The chemical problem at this site was to satisfy exposed backbone, greasy side chains and positively charged arginines, all lying close together. The target was a bacterial protein of the NAD-dependent epimerase/dehydratase family, and the binder was a nanobody. Every structure here was computed, and every verdict came from a prediction about the interface, with no affinity ever measured.

The target sequence was: MSVRLAAIWGPLGRPDSPFVALPRLVHGAARGTVPDRPAYAEDGIDLCHVEDCARGIALVQTAERLAHRTYNVGGGRVVRDAEVADAIRAARPDAALPLLAGRTPGAPDADAHLDLGRITADTGYRPVHDIRPRIAAYLDWLDGHPR

The starting nanobody, numbered sequentially rather than by an antibody scheme, was: QVQLVESGGGPVEAGGSLRLSCAASGRTDDYLIMAWFRQAPGKEREFLSVLEWDDGSTSIADSVKGRFTMSRDPAKITVYLQMNGLKPEDTAVYYCAASNIDIMDGSGIELILSDWGQGTQVTVSS

Predicted starting complex, target first:
């Protein structure tokens, strides 16, 4: 049995991720700094909160009947870096969040999310964690655990 | 029980080449990825390369790009690390790893690797 995961995020993730802008933006806001690596407002990725990832894996591991050998676990949509910045501002209104307009030069015309049809049909998995409340919780956690 | 066995390590002169092999046995039909790491004494484990099993594509760490190449034997669950232009700083234990989990975010790959070999020593002398 095999699992493909979308980009995992949560408080224990790397602050300086080269692949995902979310931790760079969140940690910058928590520190009062601007990340060295720019983020583009229209860039996006399938983000899967760590709790949704863990639950999806557990459902596949404990399922009585699976019709397939490979399952996707993801967030069910592309989250744009502009949306991440909006969630941070909702929790920290004074955060400096400089986003460049548009997309990273040379980026694909469209981003995609993992298809969840198999895992939903066979296990009932759905992502349940919204970025806005989970980013607020991430920032609160960093107030007690500076990184 | 899955077992990964590395081979092909040993002493080599600076500038030389070695080819490491990693053979998998047991229940391996679910592997999505196989990878190479190394660990020098007193240092953290370093990612070197990963291979996607379904299409054979590879990614190589910048520190060894142009010198190291990962490949597979499509007839069996075996991967190789071809190491050219070896330097004393390449001295380390080299580990093969595998997982039935893959991740879109490449920075998380060490966290999802569940099966590890015992390692093979490479020693590069000047």
């Amino acid at each position: 049995m095999s699992v493909r995961l979308a980009a995992i995020w949560g408080p224990l993730g790397r602050p300086d991720s080269p692949f995902v802008a979310l931790p760079r933006l969140v940690h910058g806001a928590a520190r009062g700094t601007v990340p060295d690596r720019p983020a583009y407002a229209e860039d996006g990725i399938d983000l899967c909160h760590v709790e949704d990832c863990a639950r999806g894996i557990a459902l596949v591991q404990t399922a009585e009947r699976l019709a397939h050998r490979t399952y996707n676990v993801g967030g069910g949509r592309v989250v744009r870096d502009a949306e991440v910045a909006d969630a941070i501002r909702a929790a920290r209104p004074d955060a400096a969040l400089p986003l460049l307009a548009g997309r990273t030069p040379g980026a694909p015309d469209a981003d995609a999310h993992l298809d969840l049809g198999r895992i939903t049909a066979d296990t009932g998995y759905r992502p349940v964690h919204d970025i806005r409340p989970r980013i607020a919780a991430y920032l609160d956690w960093l107030d007690g655990h500076p990184r | 029980q899955v077992q990964l066995v590395e081979s092909g390590g040993g002493p080599v002169e600076a500038g030389g080449s070695l080819r490491l092999s990693c053979a998998a046995s047991g229940r391996t039909d679910d592997y999505l990825i196989m990878a190479w790491f190394r660990q020098a004494p007193g240092k953290e484990r370093e990612f070197l390369s990963v291979l996607e099993w379904d299409d054979g594509s590879t990614s190589i760490a910048d520190s060894v790009k142009g010198r190291f190449t990962m490949s597979r034997d499509p007839a069996k669950i075996t991967v190789y690390l071809q190491m050219n232009g070896l330097k004393p700083e390449d001295t380390a234990v080299y580990y093969c790893a595998a997982s039935n989990i893959d991740i879109m975010d490449g920075s998380g790959i060490e966290l999802i690797l569940s099966d590890w070999g015992q390692g093979t020593q490479v020693t590069v002398s000047s």

At the outset, the binder's CDR3 ran alongside the target's N-terminal strand, with N100, D102 and M104 making backbone hydrogen bonds to target V3 and L5. Binder I101, I103 and M104 supplied hydrophobic packing, while D105 and S107 lay against F19 in a target loop. Binder E52 and D54 in CDR2, together with D102, formed salt bridges to target R4, and D29 and D30 in CDR1 did the same with target R69. Each variant was built on the best design so far, the template, and compared with it.

The first variant carried D102->F, and the modelled interaction became much weaker. The aspartate had paired its backbone with target V3 and L5 and its charge with R4. With phenylalanine, the binder could not be placed reliably at all. A large ring may have been too much to accommodate where the two backbones met.

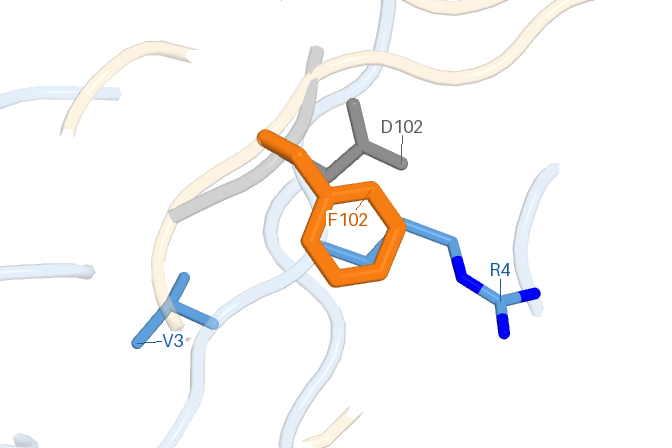
Binder D102->F beside target V3 and R4, with the old side chain gray, the new one orange and target residues blue. Dashes in these pictures mark polar contacts in a single prediction; the description keeps to bonds found in a majority of the models.

Next came D102->S with G106->I, which strengthened the modelled interaction. Serine kept the backbone pairing and replaced the salt bridge to target R4 with a hydrogen bond. Isoleucine packed against target F19, which glycine had only grazed, and binder D105 gained a hydrogen bond to target S17. Covering an aromatic ring with a hydrocarbon side chain was a plausible benefit, although the credit belonged to the pair. This became the template.

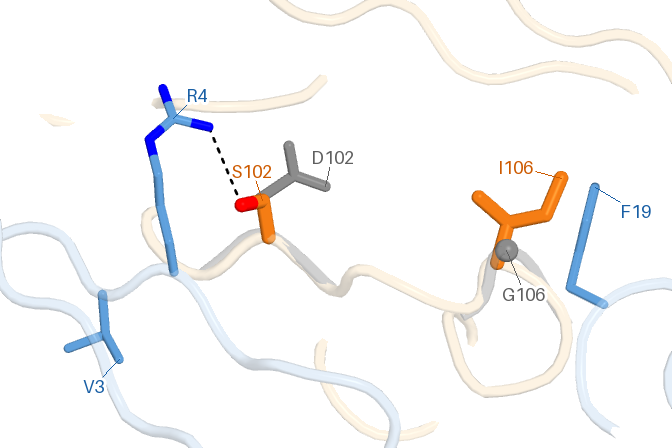
Binder D102->S and G106->I with target V3, R4 and F19.

With S102->D and I106->L, the modelled interaction grew weaker. The salt bridge to target R4 returned, and leucine still lay on F19, so the contacts offered no clear explanation. Either mutation could have been responsible, but restoring a salt bridge had not guaranteed a gain.

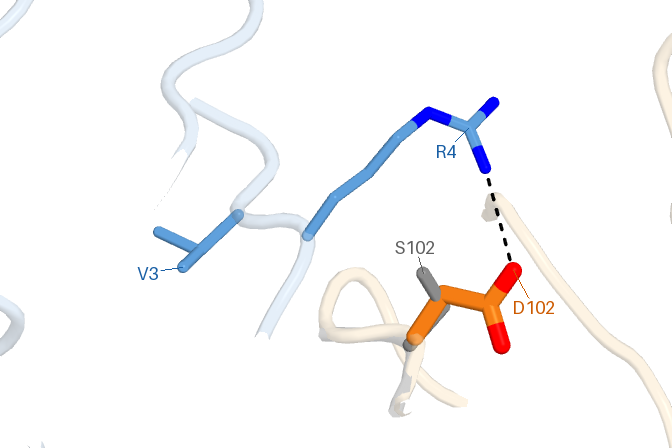
Binder S102->D next to target V3 and R4.

N100->T left the modelled interaction essentially unchanged, and the template stayed. Threonine gave up the asparagine's hydrogen bond to the backbone of target M1 but kept the main-chain bond to V3. That suggested the side-chain bond, out at the target's terminus, was worth little.

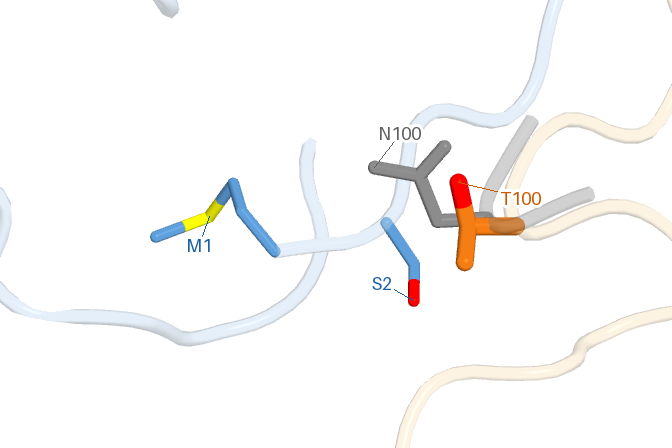
Binder N100->T near target M1 and S2.

Combining S102->K with I106->T made the modelled interaction far weaker. No dependable arrangement of the complex emerged to replace the serine's bonds to the target strand or the isoleucine's packing on F19. Lysine would have put a long, positive side chain beside target R4, and threonine would have offered F19 a smaller, more polar surface. Either could have hurt.

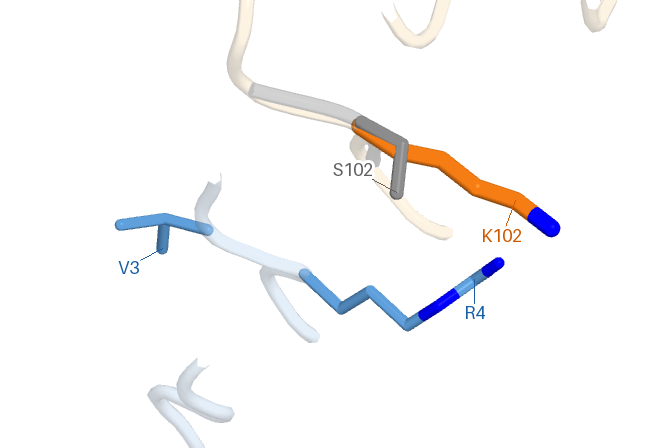
Binder S102->K alongside target V3 and R4.

The following variant joined N100->T to I103->F, and the modelled interaction weakened sharply. The binder again had no trustworthy position on the target. Since threonine at 100 had been harmless alone, phenylalanine was the likely cause. Binder I103 had nestled against target L5 and I8, in a space that perhaps could not take a rigid ring.

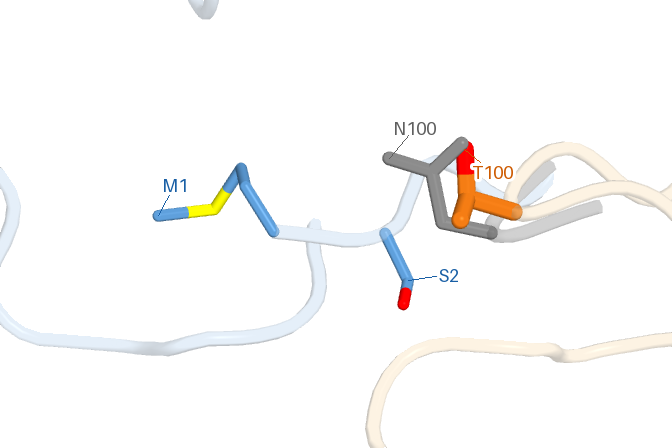
Binder N100->T shown with target M1 and S2.

G108->Y, further along CDR3, gave a stronger modelled interaction. Glycine had made no lasting contact, whereas tyrosine packed against target R14 and hydrogen-bonded to its backbone. Binder M104 also gained packing on target A7, as did S107 on F19. Tyrosine, with a broad face and a polar tip, seemed well suited to extending the interface onto this loop. It was carried forward in the new template.

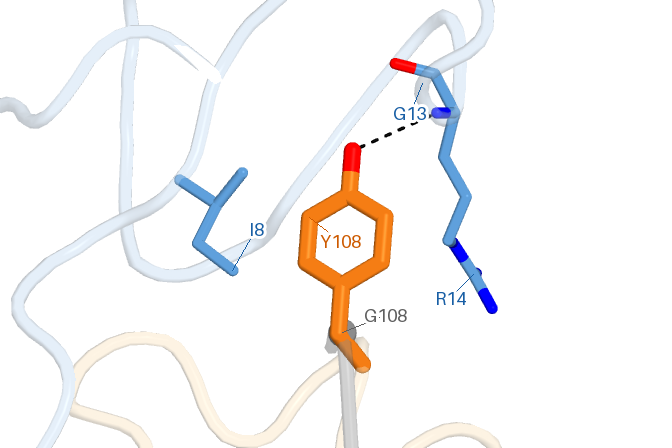
Binder G108->Y with target I8, G13 and R14.

After Y108->R, the modelled interaction was about as strong as before. Arginine let go of target R14 and hydrogen-bonded to the backbone of I8 instead. Binder S107 shifted from target F19 to P18, while M104 lost target A7 and D105 lost its bond to S17. Apparently another long side chain could find a different, comparable arrangement here. The template kept tyrosine.

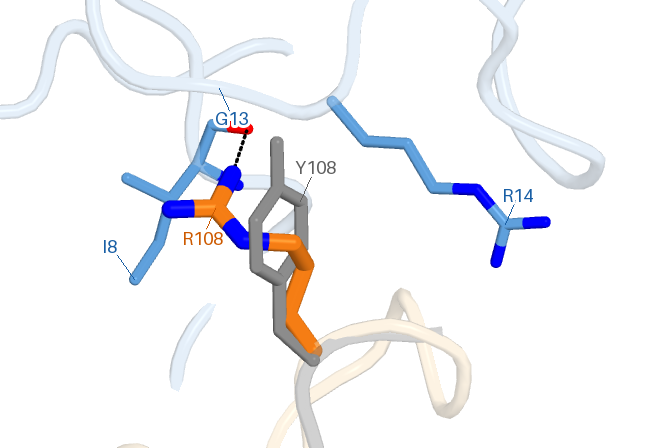
Binder Y108->R among target I8, G13 and R14.

N100->I together with I101->L made no appreciable difference to the modelled interaction, and neither was kept. Isoleucine at 100 traded the hydrogen bond to target M1 for packing on S2, while its backbone held on to V3. Leucine at 101 rested on target V3, where the old isoleucine had rested on L5. One modest contact seemed to have replaced another at each position.

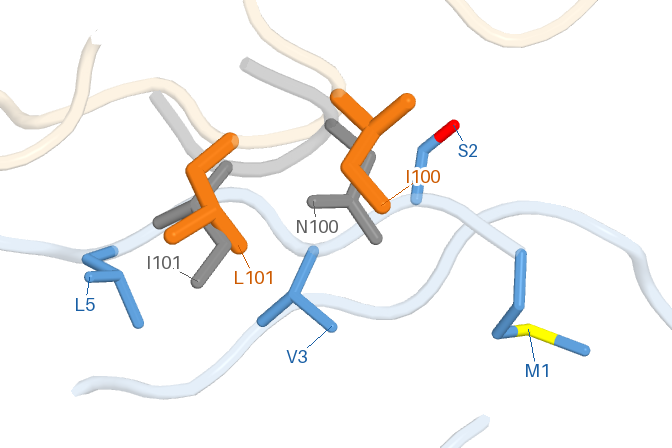
Binder N100->I and I101->L with target M1, S2, V3 and L5.

When E52->W was paired with N100->Y, the modelled interaction got weaker. Tryptophan packed on target F19 at the price of the salt bridge to R4. Tyrosine at 100 lay on target S2, keeping the backbone bond to V3 but losing the bond to M1. Further along, binder Y108 lost its hydrogen bond to target R14, and D105 and S107 slipped off V20 and F19. New packing elsewhere apparently failed to compensate, though the blame could not be assigned to either mutation.

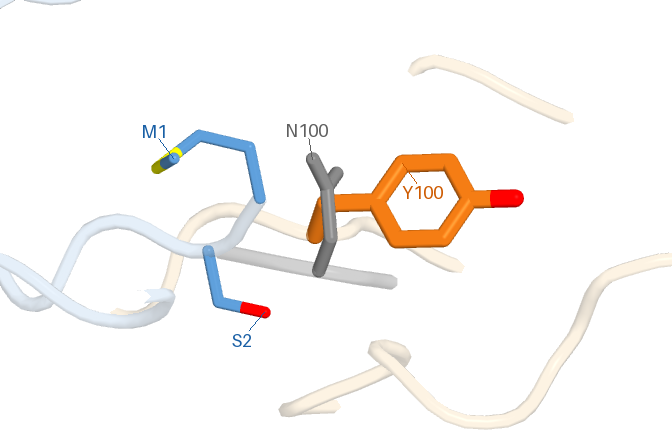
Binder N100->Y beside target M1 and S2.

D29->L with I106->V also weakened the modelled interaction. In this template, binder D29 only brushed target R69, and leucine did likewise. Valine still touched target F19, but with one carbon fewer than isoleucine. Thinner coverage of that ring was one possible reason, and the loss of a negative charge near R69 was another.

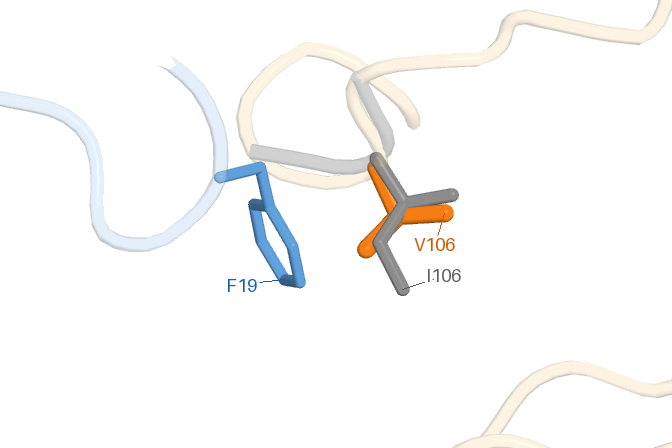
Binder I106->V and target F19.

Then came Y31->I and I101->Y, and the modelled interaction got stronger. Position 31 in CDR1 had no stable contact with the target before or after. At 101, isoleucine had reached only target L5, but tyrosine spread across V3, L5 and the helix residue I57, and hydrogen-bonded to Q61. Binder N100 lost its bond to target M1. The contacts pointed to the tyrosine, although an indirect effect from 31 remained possible. Both mutations entered the template.

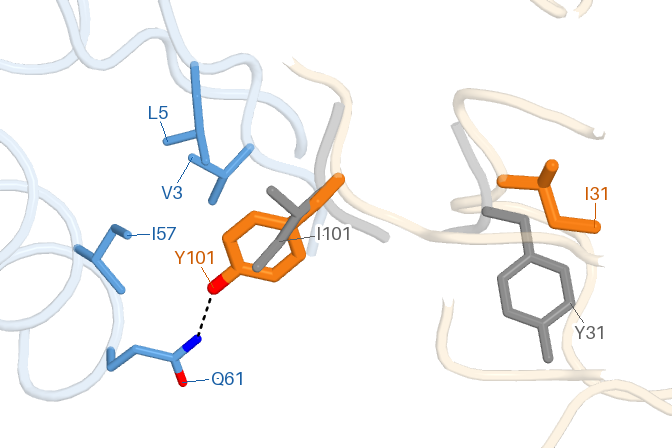
Binder I101->Y and Y31->I, with target V3, L5, I57 and Q61.

Y101->E on its own left the modelled interaction much weaker. Glutamate made only glancing contact with target V3, and the packing on L5 and I57 and the bond to Q61 disappeared. New hydrogen bonds from binder N100 to target M1 and from S107 to S17 did not make up for this. Position 101 clearly mattered, probably because a hydrophobic patch is a poor home for a carboxylate.

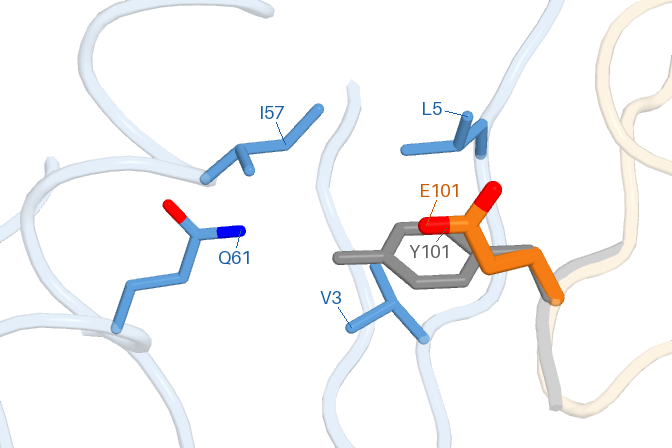
Binder Y101->E facing target V3, L5, I57 and Q61.

For N100->R with D105->S, the result was a far weaker modelled interaction. Arginine kept the backbone bond to target V3. Serine retained only target A7, whereas aspartate had also packed on F19 and V20 and bonded to S17. Binder I103 lost target L5, S107 lost F19, and Y108 lost its bond to R14 while settling against I8 and W9. The aspartate may have been organizing this part of CDR3, but adding positive charge near an arginine-bearing site could also have contributed.

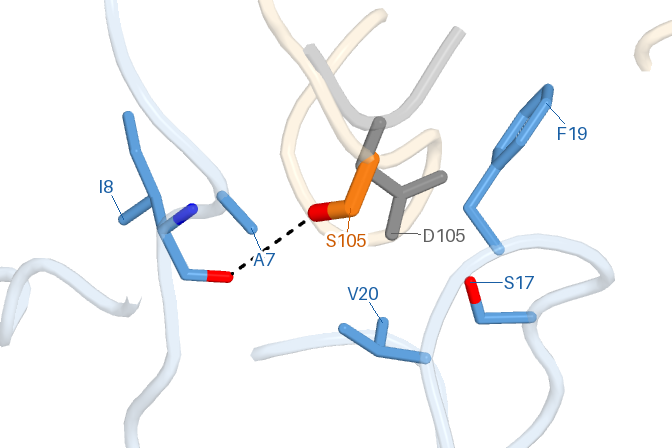
Binder D105->S with target A7, I8, S17, F19 and V20.

With D54->G in CDR2, the modelled interaction held roughly steady, and the template was retained. A salt bridge to target R4 vanished, and glycine put nothing in its place. Exposed ion pairs often contribute little because water competes for both partners, and binder E52 was still available to the arginine.

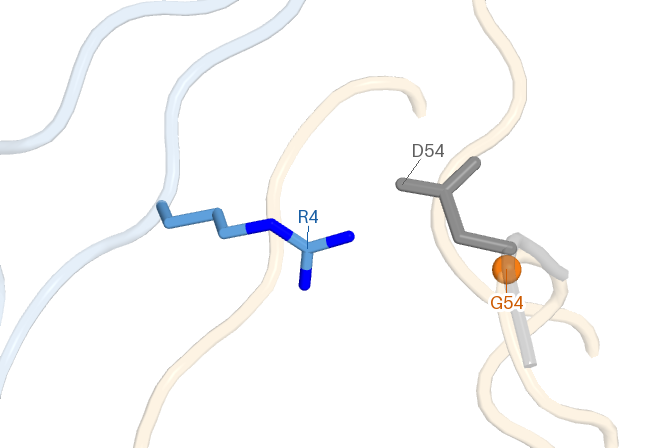
Binder D54->G near target R4.

Y101->I combined with S107->G weakened the modelled interaction greatly. Isoleucine fell back to target L5 alone, leaving V3, I57 and Q61, and glycine scarcely reached F19, where serine had packed. Binder N100 and S102 picked up contacts with the target's N-terminal residues, to little avail. Both mutations removed contact surface, and glycine may also have loosened the loop, so their shares were uncertain.

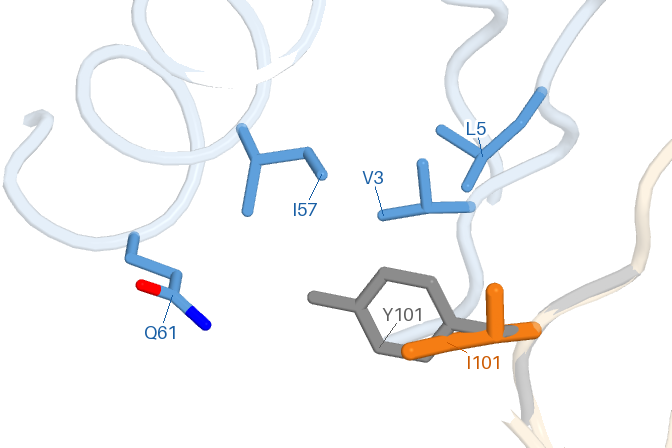
Binder Y101->I against target V3, L5, I57 and Q61.

S102->P and S107->K together produced a much weaker modelled interaction. The complex had no credible geometry from which to read new contacts. Serine at 102 had paired its backbone with target V3 and L5, and proline lacks the amide hydrogen needed to pair in the same way. That made it a natural suspect, though lysine in place of the small serine on target F19 was not cleared.

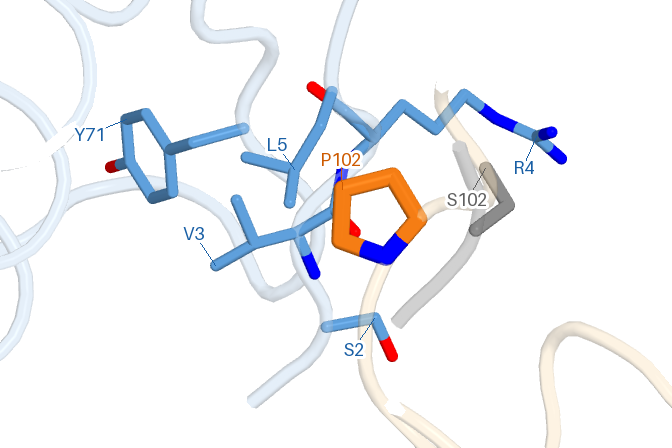
Binder S102->P laid onto the earlier design's pose, with target S2, V3, R4, L5 and Y71.

With Y101->L and Y108->R, the modelled interaction came out weaker. Leucine packed only on target V3, giving up L5, I57 and Q61. Arginine left target R14 and merely skimmed I8 and G13. Because Y108->R alone had been neutral in an earlier template, the loss more likely came from 101, where being hydrophobic seemed no substitute for tyrosine's reach and hydroxyl.

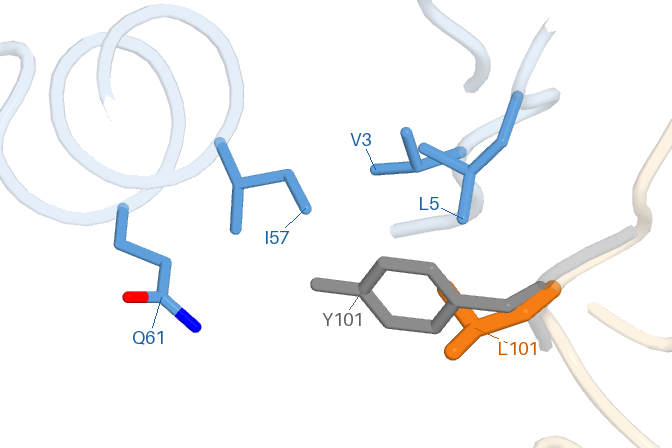
Binder Y101->L with target V3, L5, I57 and Q61.

The best design overall therefore carried Y31->I, I101->Y, D102->S, G106->I and G108->Y. Its modelled interaction was far stronger than that of the starting nanobody, and its interface was predicted with confidence.

Its sequence was: QVQLVESGGGPVEAGGSLRLSCAASGRTDDILIMAWFRQAPGKEREFLSVLEWDDGSTSIADSVKGRFTMSRDPAKITVYLQMNGLKPEDTAVYYCAASNYSIMDISYIELILSDWGQGTQVTVSS

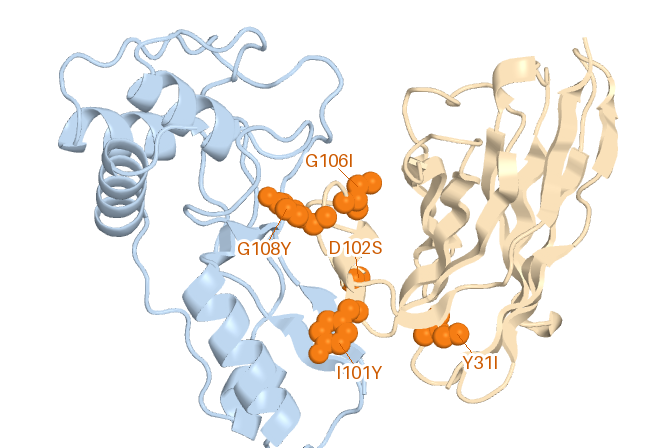
The whole final complex, with the target pale blue, the binder pale orange and side chains that differ from the start as orange spheres.

So what did this target want? The predictions favored a CDR3 whose backbone, at 100, 102 and 104, paired with target V3 and L5. Along that stretch they favored tyrosine at 101, covering the hydrophobic patch out to target I57 and bonding to Q61, a small residue such as serine at 102, and isoleucine at 103. Binder M104, packed among target A6, A7, I45, D46 and L114, was never varied, and neither were D30 and L32 at the target's N-terminus.

Around target F19, the favored designs had aspartate at 105, isoleucine at 106 and serine at 107, although those preferences rested on paired mutations. At 108 they had a large side chain able to hydrogen-bond to target backbone, with tyrosine and arginine performing similarly. The side chain at 100 had some latitude, and the salt bridge from D54 was dispensable with E52 present.

The predictions argued against glutamate or an aliphatic residue in place of tyrosine at 101, against a ring at 102 or 103, and, less directly, against lysine or proline at 102. Overall, they favored keeping the backbone pairing intact and covering the surface on either side of it with well-fitted side chains.